# Editing a nanobody against ribosomal protein bS20

The surface this nanobody covers on small ribosomal subunit protein bS20 is formed mainly by two helical stretches and the end of the chain. Small or nonpolar residues, including alanine, glycine, valine and leucine, lie there among serines and lysines. Every structure here is computed, and every effect comes from a model's assessment of the predicted interface, with nothing measured.

Target sequence: MANIKSQLKRIKTNRKATERNKAVKSEVKTAVRRFREAAAEGNGEKVTEALKVASKKLDKAVSKGVIHQNQAANKKSAMAKKAASL

Starting nanobody: EVQLQASGGGLVQPGGSLRLSCAASGISVGSVFMSWYRQAPGKQREVVATIAVDDITGYQDSVEGRFTISRDMAKNTVYLQMNSLKPEDTAVYFCNAAEFTPRITRYWGQGTQVTVSS

The predicted pose of the binder on its target:
């Protein structure tokens, strides 16, 4: 069984991983929201840039194991379709 | 002038495959949003698949996993690979290009008929 120092170290390590994952998810949420805002404005240059940024953050979140590949694929597809319809 | 020439339609049995091509001139397929739309009799034209400037793709739910949009920069051509075709996919398919400047400009090609029937 782990001693008290080993258990405390494990708890601290888990908290840091949780905070990193929360930050990555927050960055993804912000990027997707900014895409929706750009789409509502109807500015093609802003839409293109926001789509690129959100797609990259979604891909990074997948590679870090923070979100599932299917979730990222669904969000990218939805954003690309929304952009195509503007 | 911008021209989009769609081709590759035809008659195919359910479960079959077709590849549509959209040859572009007057624009680069790498600099615009390229999309495939389809229109079935008595229905509104609907987006089927799109590919953005960074190869970000989007698909209608009913075709995802069966259809693949791609582009060939050397040939300035966009493709729609259609697998596992169903009678519900019967429609005229149209190629679309959209320039995303502050004002969004669209160009349409002529349609190509796809018929899925036993």
């Amino acid at each position: 069984m782990a001693n008290i120092k080993s258990q405390l170290k494990r708890i601290k390590t888990n908290r840091k991983a949780t905070e990193r994952n929360k930050a990555v998810k927050s960055e993804v949420k912000t990027a997707v929201r900014r895409f929706r805002e750009a789409a509502a404005e109807g500015n093609g240059e802003k839409v293109t840039e926001a789509l690129k940024v959100a797609s990259k953050k979604l891909d990074k979140a997948v590679s870090k194991g923070v979100i599932h590949q299917n979730q990222a694929a669904n969000k990218k597809s939805a954003m690309a379709k929304k952009a195509a319809s503007l | 002038e911008v021209q989009l020439q769609a081709s590759g339609g035809g008659l195919v049995q359910p479960g079959g495959s077709l590849r549509l091509s959209c040859a572009a001139s007057g624009i680069s397929v790498g600099s615009v949003f390229m999309s495939w739309y389809r229109q079935a009799p008595g229905k509104q034209r609907e987006v089927v698949a799109t590919i953005a400037v960074d190869d970000i793709t989007g698909y209608q739910d009913s075709v995802e996993g069966r259809f693949t949009i791609s582009r060939d920069m050397a040939k300035n051509t966009v493709y729609l690979q259609m697998n596992s075709l169903k009678p519900e996919d019967t429609a005229v398919y149209f190629c679309n290009a959209a320039e995303f400047t502050p004002r969004i400009t669209r160009y349409w090609g002529q349609g190509t008929q796809v018929t899925v029937s036993s």

Residues are numbered sequentially along each chain, without an antibody numbering scheme. The nanobody starts with its binding loops, CDR1, CDR2 and CDR3, against the target. Binder F33 rests on target L51 and A83, binder T50 on target A80 and A84, and binder F100 on target G44, V47 and A83. From the framework, Y37 hydrogen-bonds to the backbone of target A84, and D61 forms a salt bridge with target K81. Each round edits the best design so far, called the reference, and is compared with it.

1. F33I+S35L+G58N is expected to reduce affinity greatly. In the reference, binder F33 lies against target L51 and A83, while binder S35 only grazes target A84 and binder G58 sits at the edge of contact with target S77, A80 and K81. The model cannot place the variant reliably, so its new contacts are unknown. Losing the aromatic ring or crowding either small position could be responsible. The starting design remains the reference.

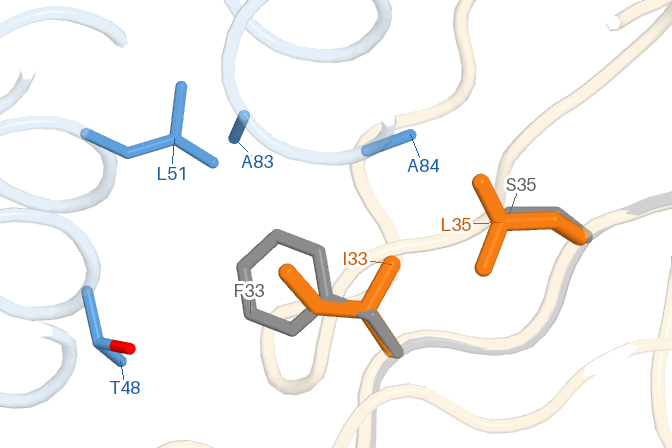
F33I and S35L are overlaid on the reference pose near target T48, L51, A83 and A84, with old side chains in gray, new ones in orange and target residues in blue. The close-ups each come from a single predicted structure, whose polar contacts are dashed; the text counts only contacts that most of the models share.

2. With V53H+T57Q+R106A, computed binding goes down sharply. Binder V53 and T57 in CDR2 have only glancing contacts beforehand, the former with target T48 and the latter with target K76, S77 and A80. R106 in CDR3 hydrogen-bonds to the backbone of target A84, which an alanine side chain cannot do. That loss is a plausible cause, but the variant has no dependable pose and the edits cannot be separated. None is kept.

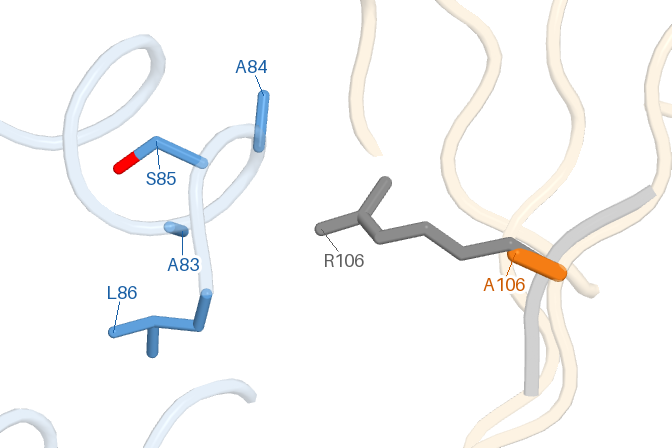
R106A is overlaid on the reference pose beside target A83, A84, S85 and L86.

3. F33L comes next, and predicted binding is reduced. The phenylalanine in CDR1 spans target L51 and A83, whereas leucine touches A83 and A84 and no longer reaches L51. Binder I104 also loses its contact with target G44. Leucine is still nonpolar, but in this design its smaller surface appears to bridge the target's helices less well. F33 stays.

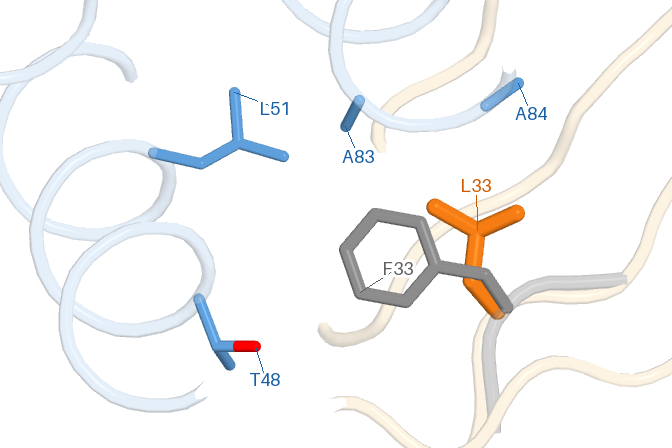
F33L is shown with target T48, L51, A83 and A84.

4. R106T makes the nanobody far less likely to bind, by the model. Arginine donates a hydrogen bond to the backbone of target A84, and with threonine no convincing complex emerges. This single edit shows that the position matters in its own right. Threonine can also donate a hydrogen bond, but it is probably too short to reach the backbone oxygens near the target's C-terminus. The reference keeps R106.

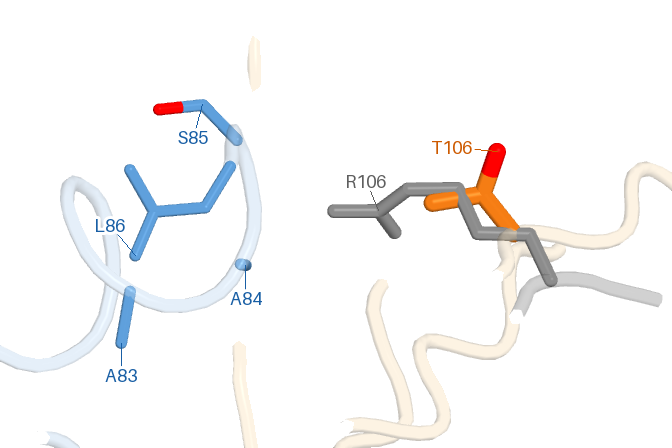
R106T is shown with target A83, A84, S85 and L86.

5. P102K is expected to enhance affinity. Proline in CDR3 rests against target E45, while lysine only brushes target G42, N43, G44 and E45, so direct contacts do not explain the gain. A positive charge near E45 may help, or removing the proline ring may let the loop settle more comfortably. P102K is carried forward in the new reference.

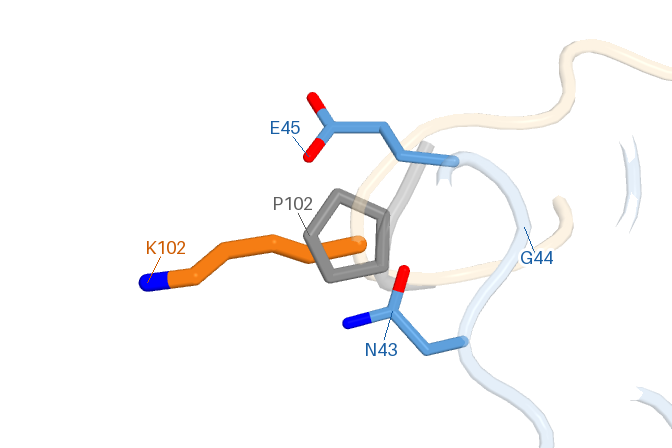
P102K is shown with target N43, G44 and E45.

6. After F100D, predicted binding is greatly reduced. The binder's phenylalanine covers target G44, V47 and A83, and the aspartate variant cannot be positioned with any certainty. This patch offers no positive side chain to pair with a carboxylate. The edit therefore probably gives up nonpolar packing while adding the cost of stripping water from a charge. It is discarded.

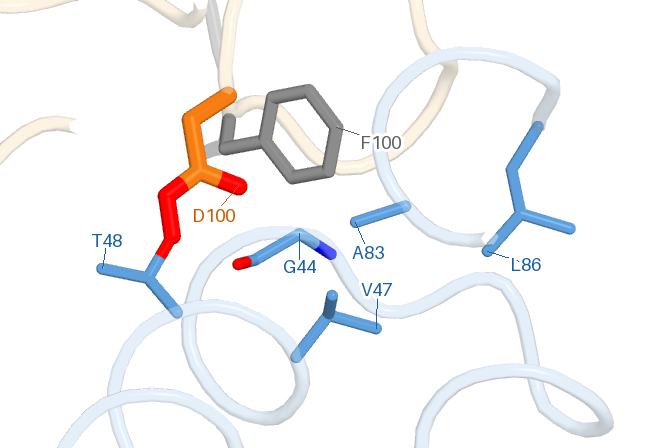
F100D is shown with target G44, V47, T48, A83 and L86.

7. With F100M, computed binding goes up. Methionine retains the contacts with target G44 and V47, gives up A83, and forms a backbone-to-backbone hydrogen bond with target E45. Nearby, binder T101 loses its own backbone bond to E45, and binder K102 now lies against target N43. A flexible, nonpolar side chain seems to keep the patch covered while letting CDR3 adjust. The reference now carries F100M+P102K.

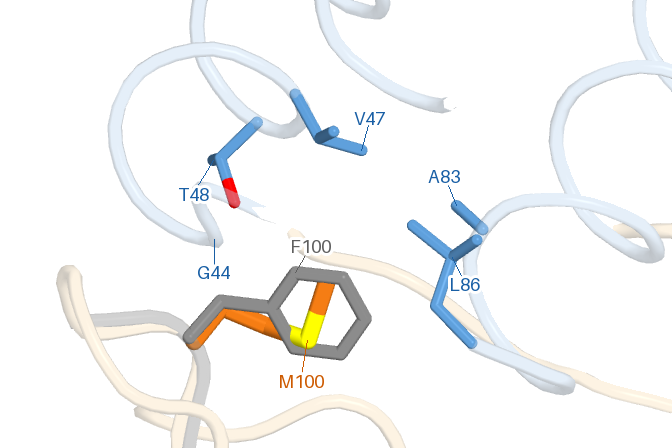
F100M is shown with target G44, V47, T48, A83 and L86.

8. G58S+M100H+R106L leaves the design much less likely to bind, by the model. In the reference, binder G58 skims target S77, A80 and K81, binder M100 covers target G44 and V47, and binder R106 bonds to the backbone of target A84 and L86. No trustworthy pose is found for the variant. Leucine's side chain cannot hydrogen-bond, which makes R106L a suspect in light of round 4, though a polar ring at 100 or added bulk at 58 may contribute. The reference stands.

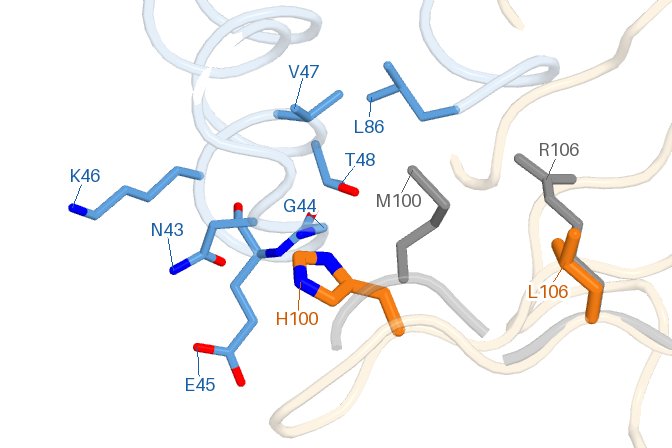
M100H and R106L are overlaid on the reference pose near target N43 through T48 and L86.

9. F33L is tried on the current reference, and predicted binding is essentially unchanged. Binder F33 here touches target T48, L51 and A83, and leucine again shifts to A83 and A84. Unlike in round 3, no contact is lost elsewhere, perhaps because the edited CDR3 accommodates the change. The same edit can thus fare differently as its surroundings change. With no gain, it is not adopted in this round.

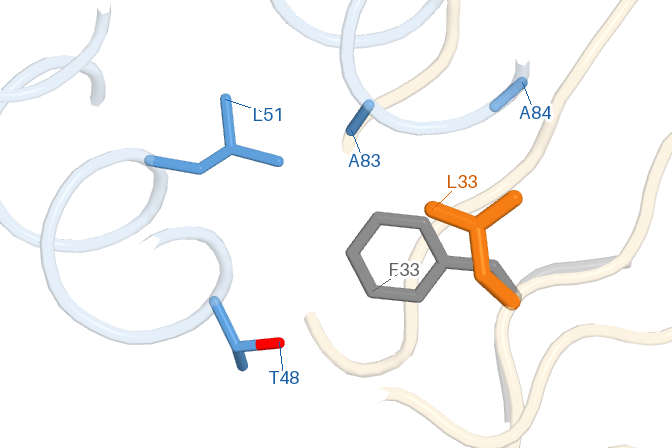
F33L is shown among target T48, L51, A83 and A84.

10. For D54E+Y59E+M100I, computed binding goes down. Binder E54 still touches target K52, and binder E59 keeps the backbone hydrogen bonding to target S77 and K81. Binder I100 contacts target G44 and A84 in place of G44 and V47, and its backbone bonds to T48 instead of E45. Binder F33 gains target A84, but binder Y37 loses its bond to that residue, and binder T50 and K102 lose target A80 and N43, respectively. Branched isoleucine may shift the interface, although the blame cannot be assigned to one edit. All are dropped.

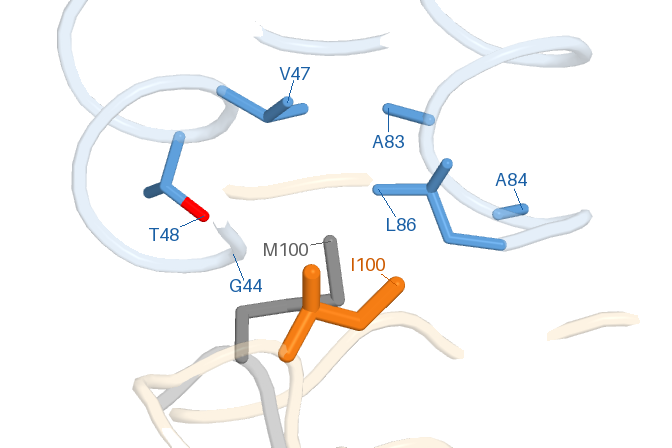
M100I is shown with target G44, V47, T48, A83, A84 and L86.

11. R103K is expected to leave affinity about where it is. Neither arginine nor lysine at this CDR3 position makes a lasting contact with the target. The swap also preserves the positive charge, so the target probably meets much the same surface. R103 is retained.

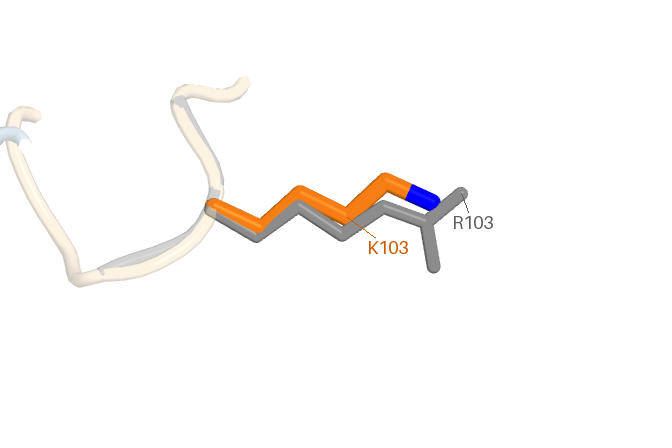
R103K is shown with no target residue close enough to be drawn.

12. Y59V leaves computed binding roughly level. This CDR2 residue hydrogen-bonds to target S77 and K81 through its backbone, and valine does so just as tyrosine does. Binder V53 gains a contact with target T48, without evident benefit. The aromatic ring appears dispensable because the main chain supplies the interaction. The reference keeps Y59.

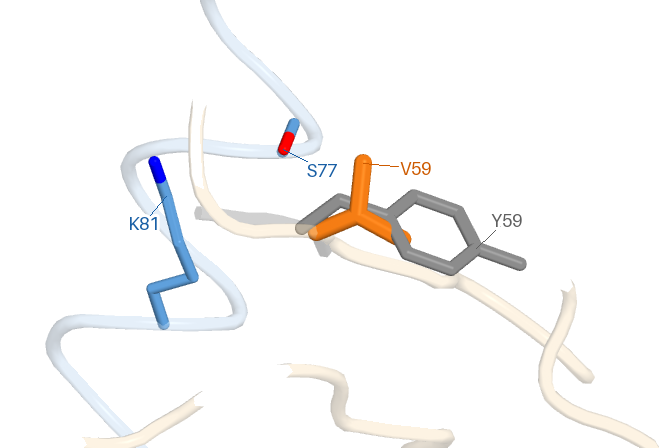
Y59V is shown with target S77 and K81.

13. With S35W, predicted binding is severely reduced. The binder's small serine only just reaches target A84, and the tryptophan variant has no reliable placement. A light contact does not necessarily mean there is room to fill: the large indole may collide with the target or with neighboring binder residues. That reading also fits round 1, which includes S35L. Serine stays.

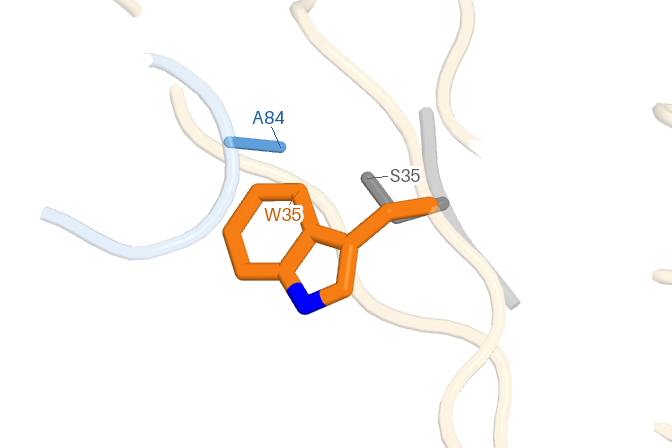
S35W is overlaid on the reference pose beside target A84.

14. F33L+D54L+R106H makes the nanobody more likely to bind, by the model. Binder L33 settles on target A83 and A84, and binder V53 takes up target T48 and L51, which F33 touches in the reference. Binder L54 lies against target K52 as aspartate does, possibly suiting the hydrocarbon part of that lysine. Binder H106 loses arginine's bond to target A84 but keeps the one to the backbone of L86. F33L alone is neutral in round 9, so the gain presumably needs at least one of the other edits. All three enter the reference.

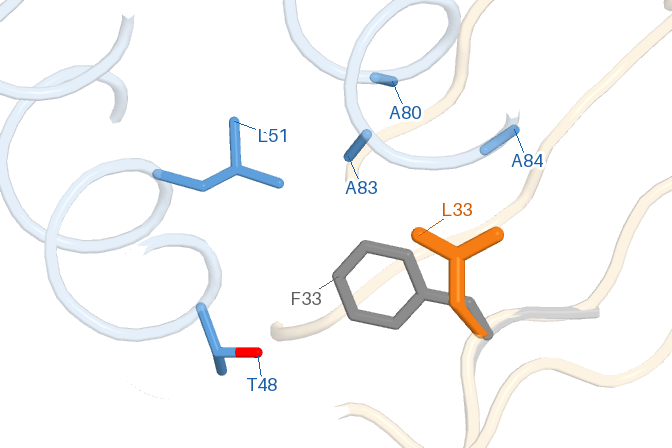
F33L is shown with target T48, L51, A80, A83 and A84.

15. T50E sends computed binding steeply down. The threonine in CDR2 fits against target A80 and A84, and the model finds no settled arrangement with glutamate. A longer, charged side chain probably has neither room nor a partner against these alanines, much as aspartate seems to lack a partner in round 6. T50 is retained.

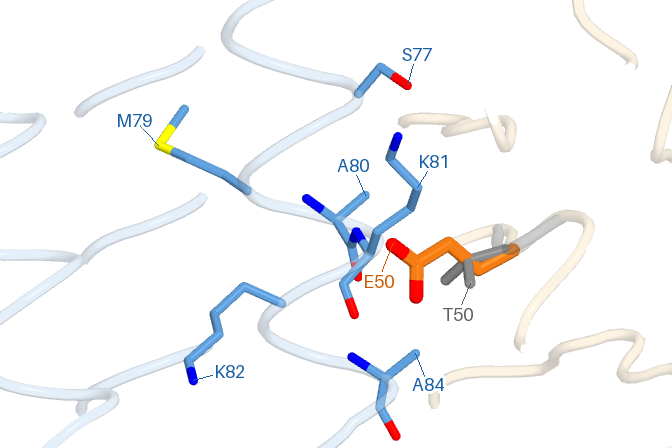
T50E is overlaid on the reference pose near target S77, A80, K81 and A84.

16. With Y59K, predicted binding is about the same. Lysine preserves the hydrogen bonding from the binder's backbone to target S77 and K81. Aromatic, branched and positively charged side chains all fare similarly here, which supports the idea that the main chain does the work. The edit is not carried forward.

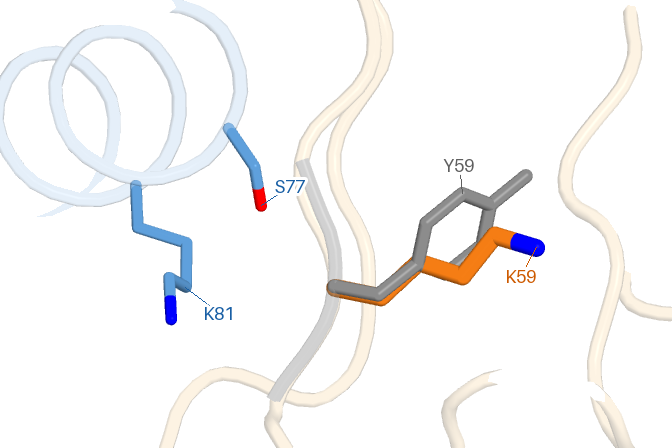
Y59K is shown with target S77 and K81.

The best design overall comes from round 14 and carries F33L+D54L+F100M+P102K+R106H. Its predicted binding is greatly improved over the start, and its interface is modelled with confidence.

Final nanobody: EVQLQASGGGLVQPGGSLRLSCAASGISVGSVLMSWYRQAPGKQREVVATIAVLDITGYQDSVEGRFTISRDMAKNTVYLQMNSLKPEDTAVYFCNAAEMTKRITHYWGQGTQVTVSS

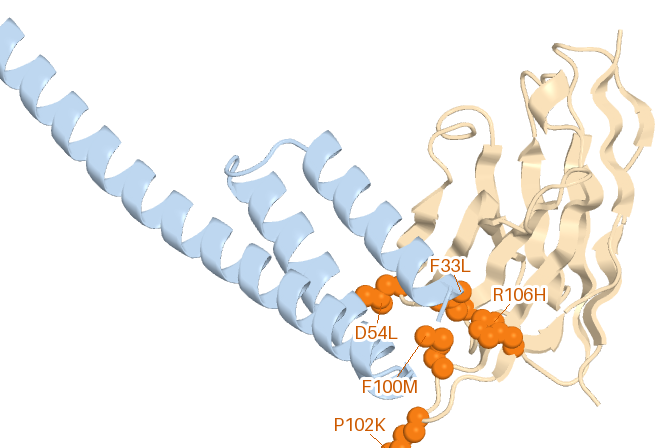
The whole final complex is shown with the target in pale blue, the binder in pale orange and the side chains that differ from the start as orange spheres.

On this target, the predictions favor uncharged, moderately sized side chains over the helical face. Binder L33 and T50 cover the patch formed by target A80, A83 and A84, while binder V53, L54 and I56 cover target T48, L51, K52 and S55. Leucine at 33 depends on its surroundings and brings no predicted gain alone. In CDR3, flexible, nonpolar methionine is favored at 100 against target G44 and V47, and lysine is preferred to proline at 102, near target N43 and E45.

Around this packing, the predictions favor a hydrogen-bond donor at binder position 106 that can reach the target's C-terminal backbone, as arginine and histidine do. Binder Y37 and D61 retain their polar links to target A84 and K81, though no round edits them. Binder position 59 tolerates varied side chains, and 103 accepts lysine for arginine. The changes to avoid, by the model, are negative charge at binder positions 50 and 100, a bulky residue at 35, and a short side chain, or probably a nonpolar one, at 106.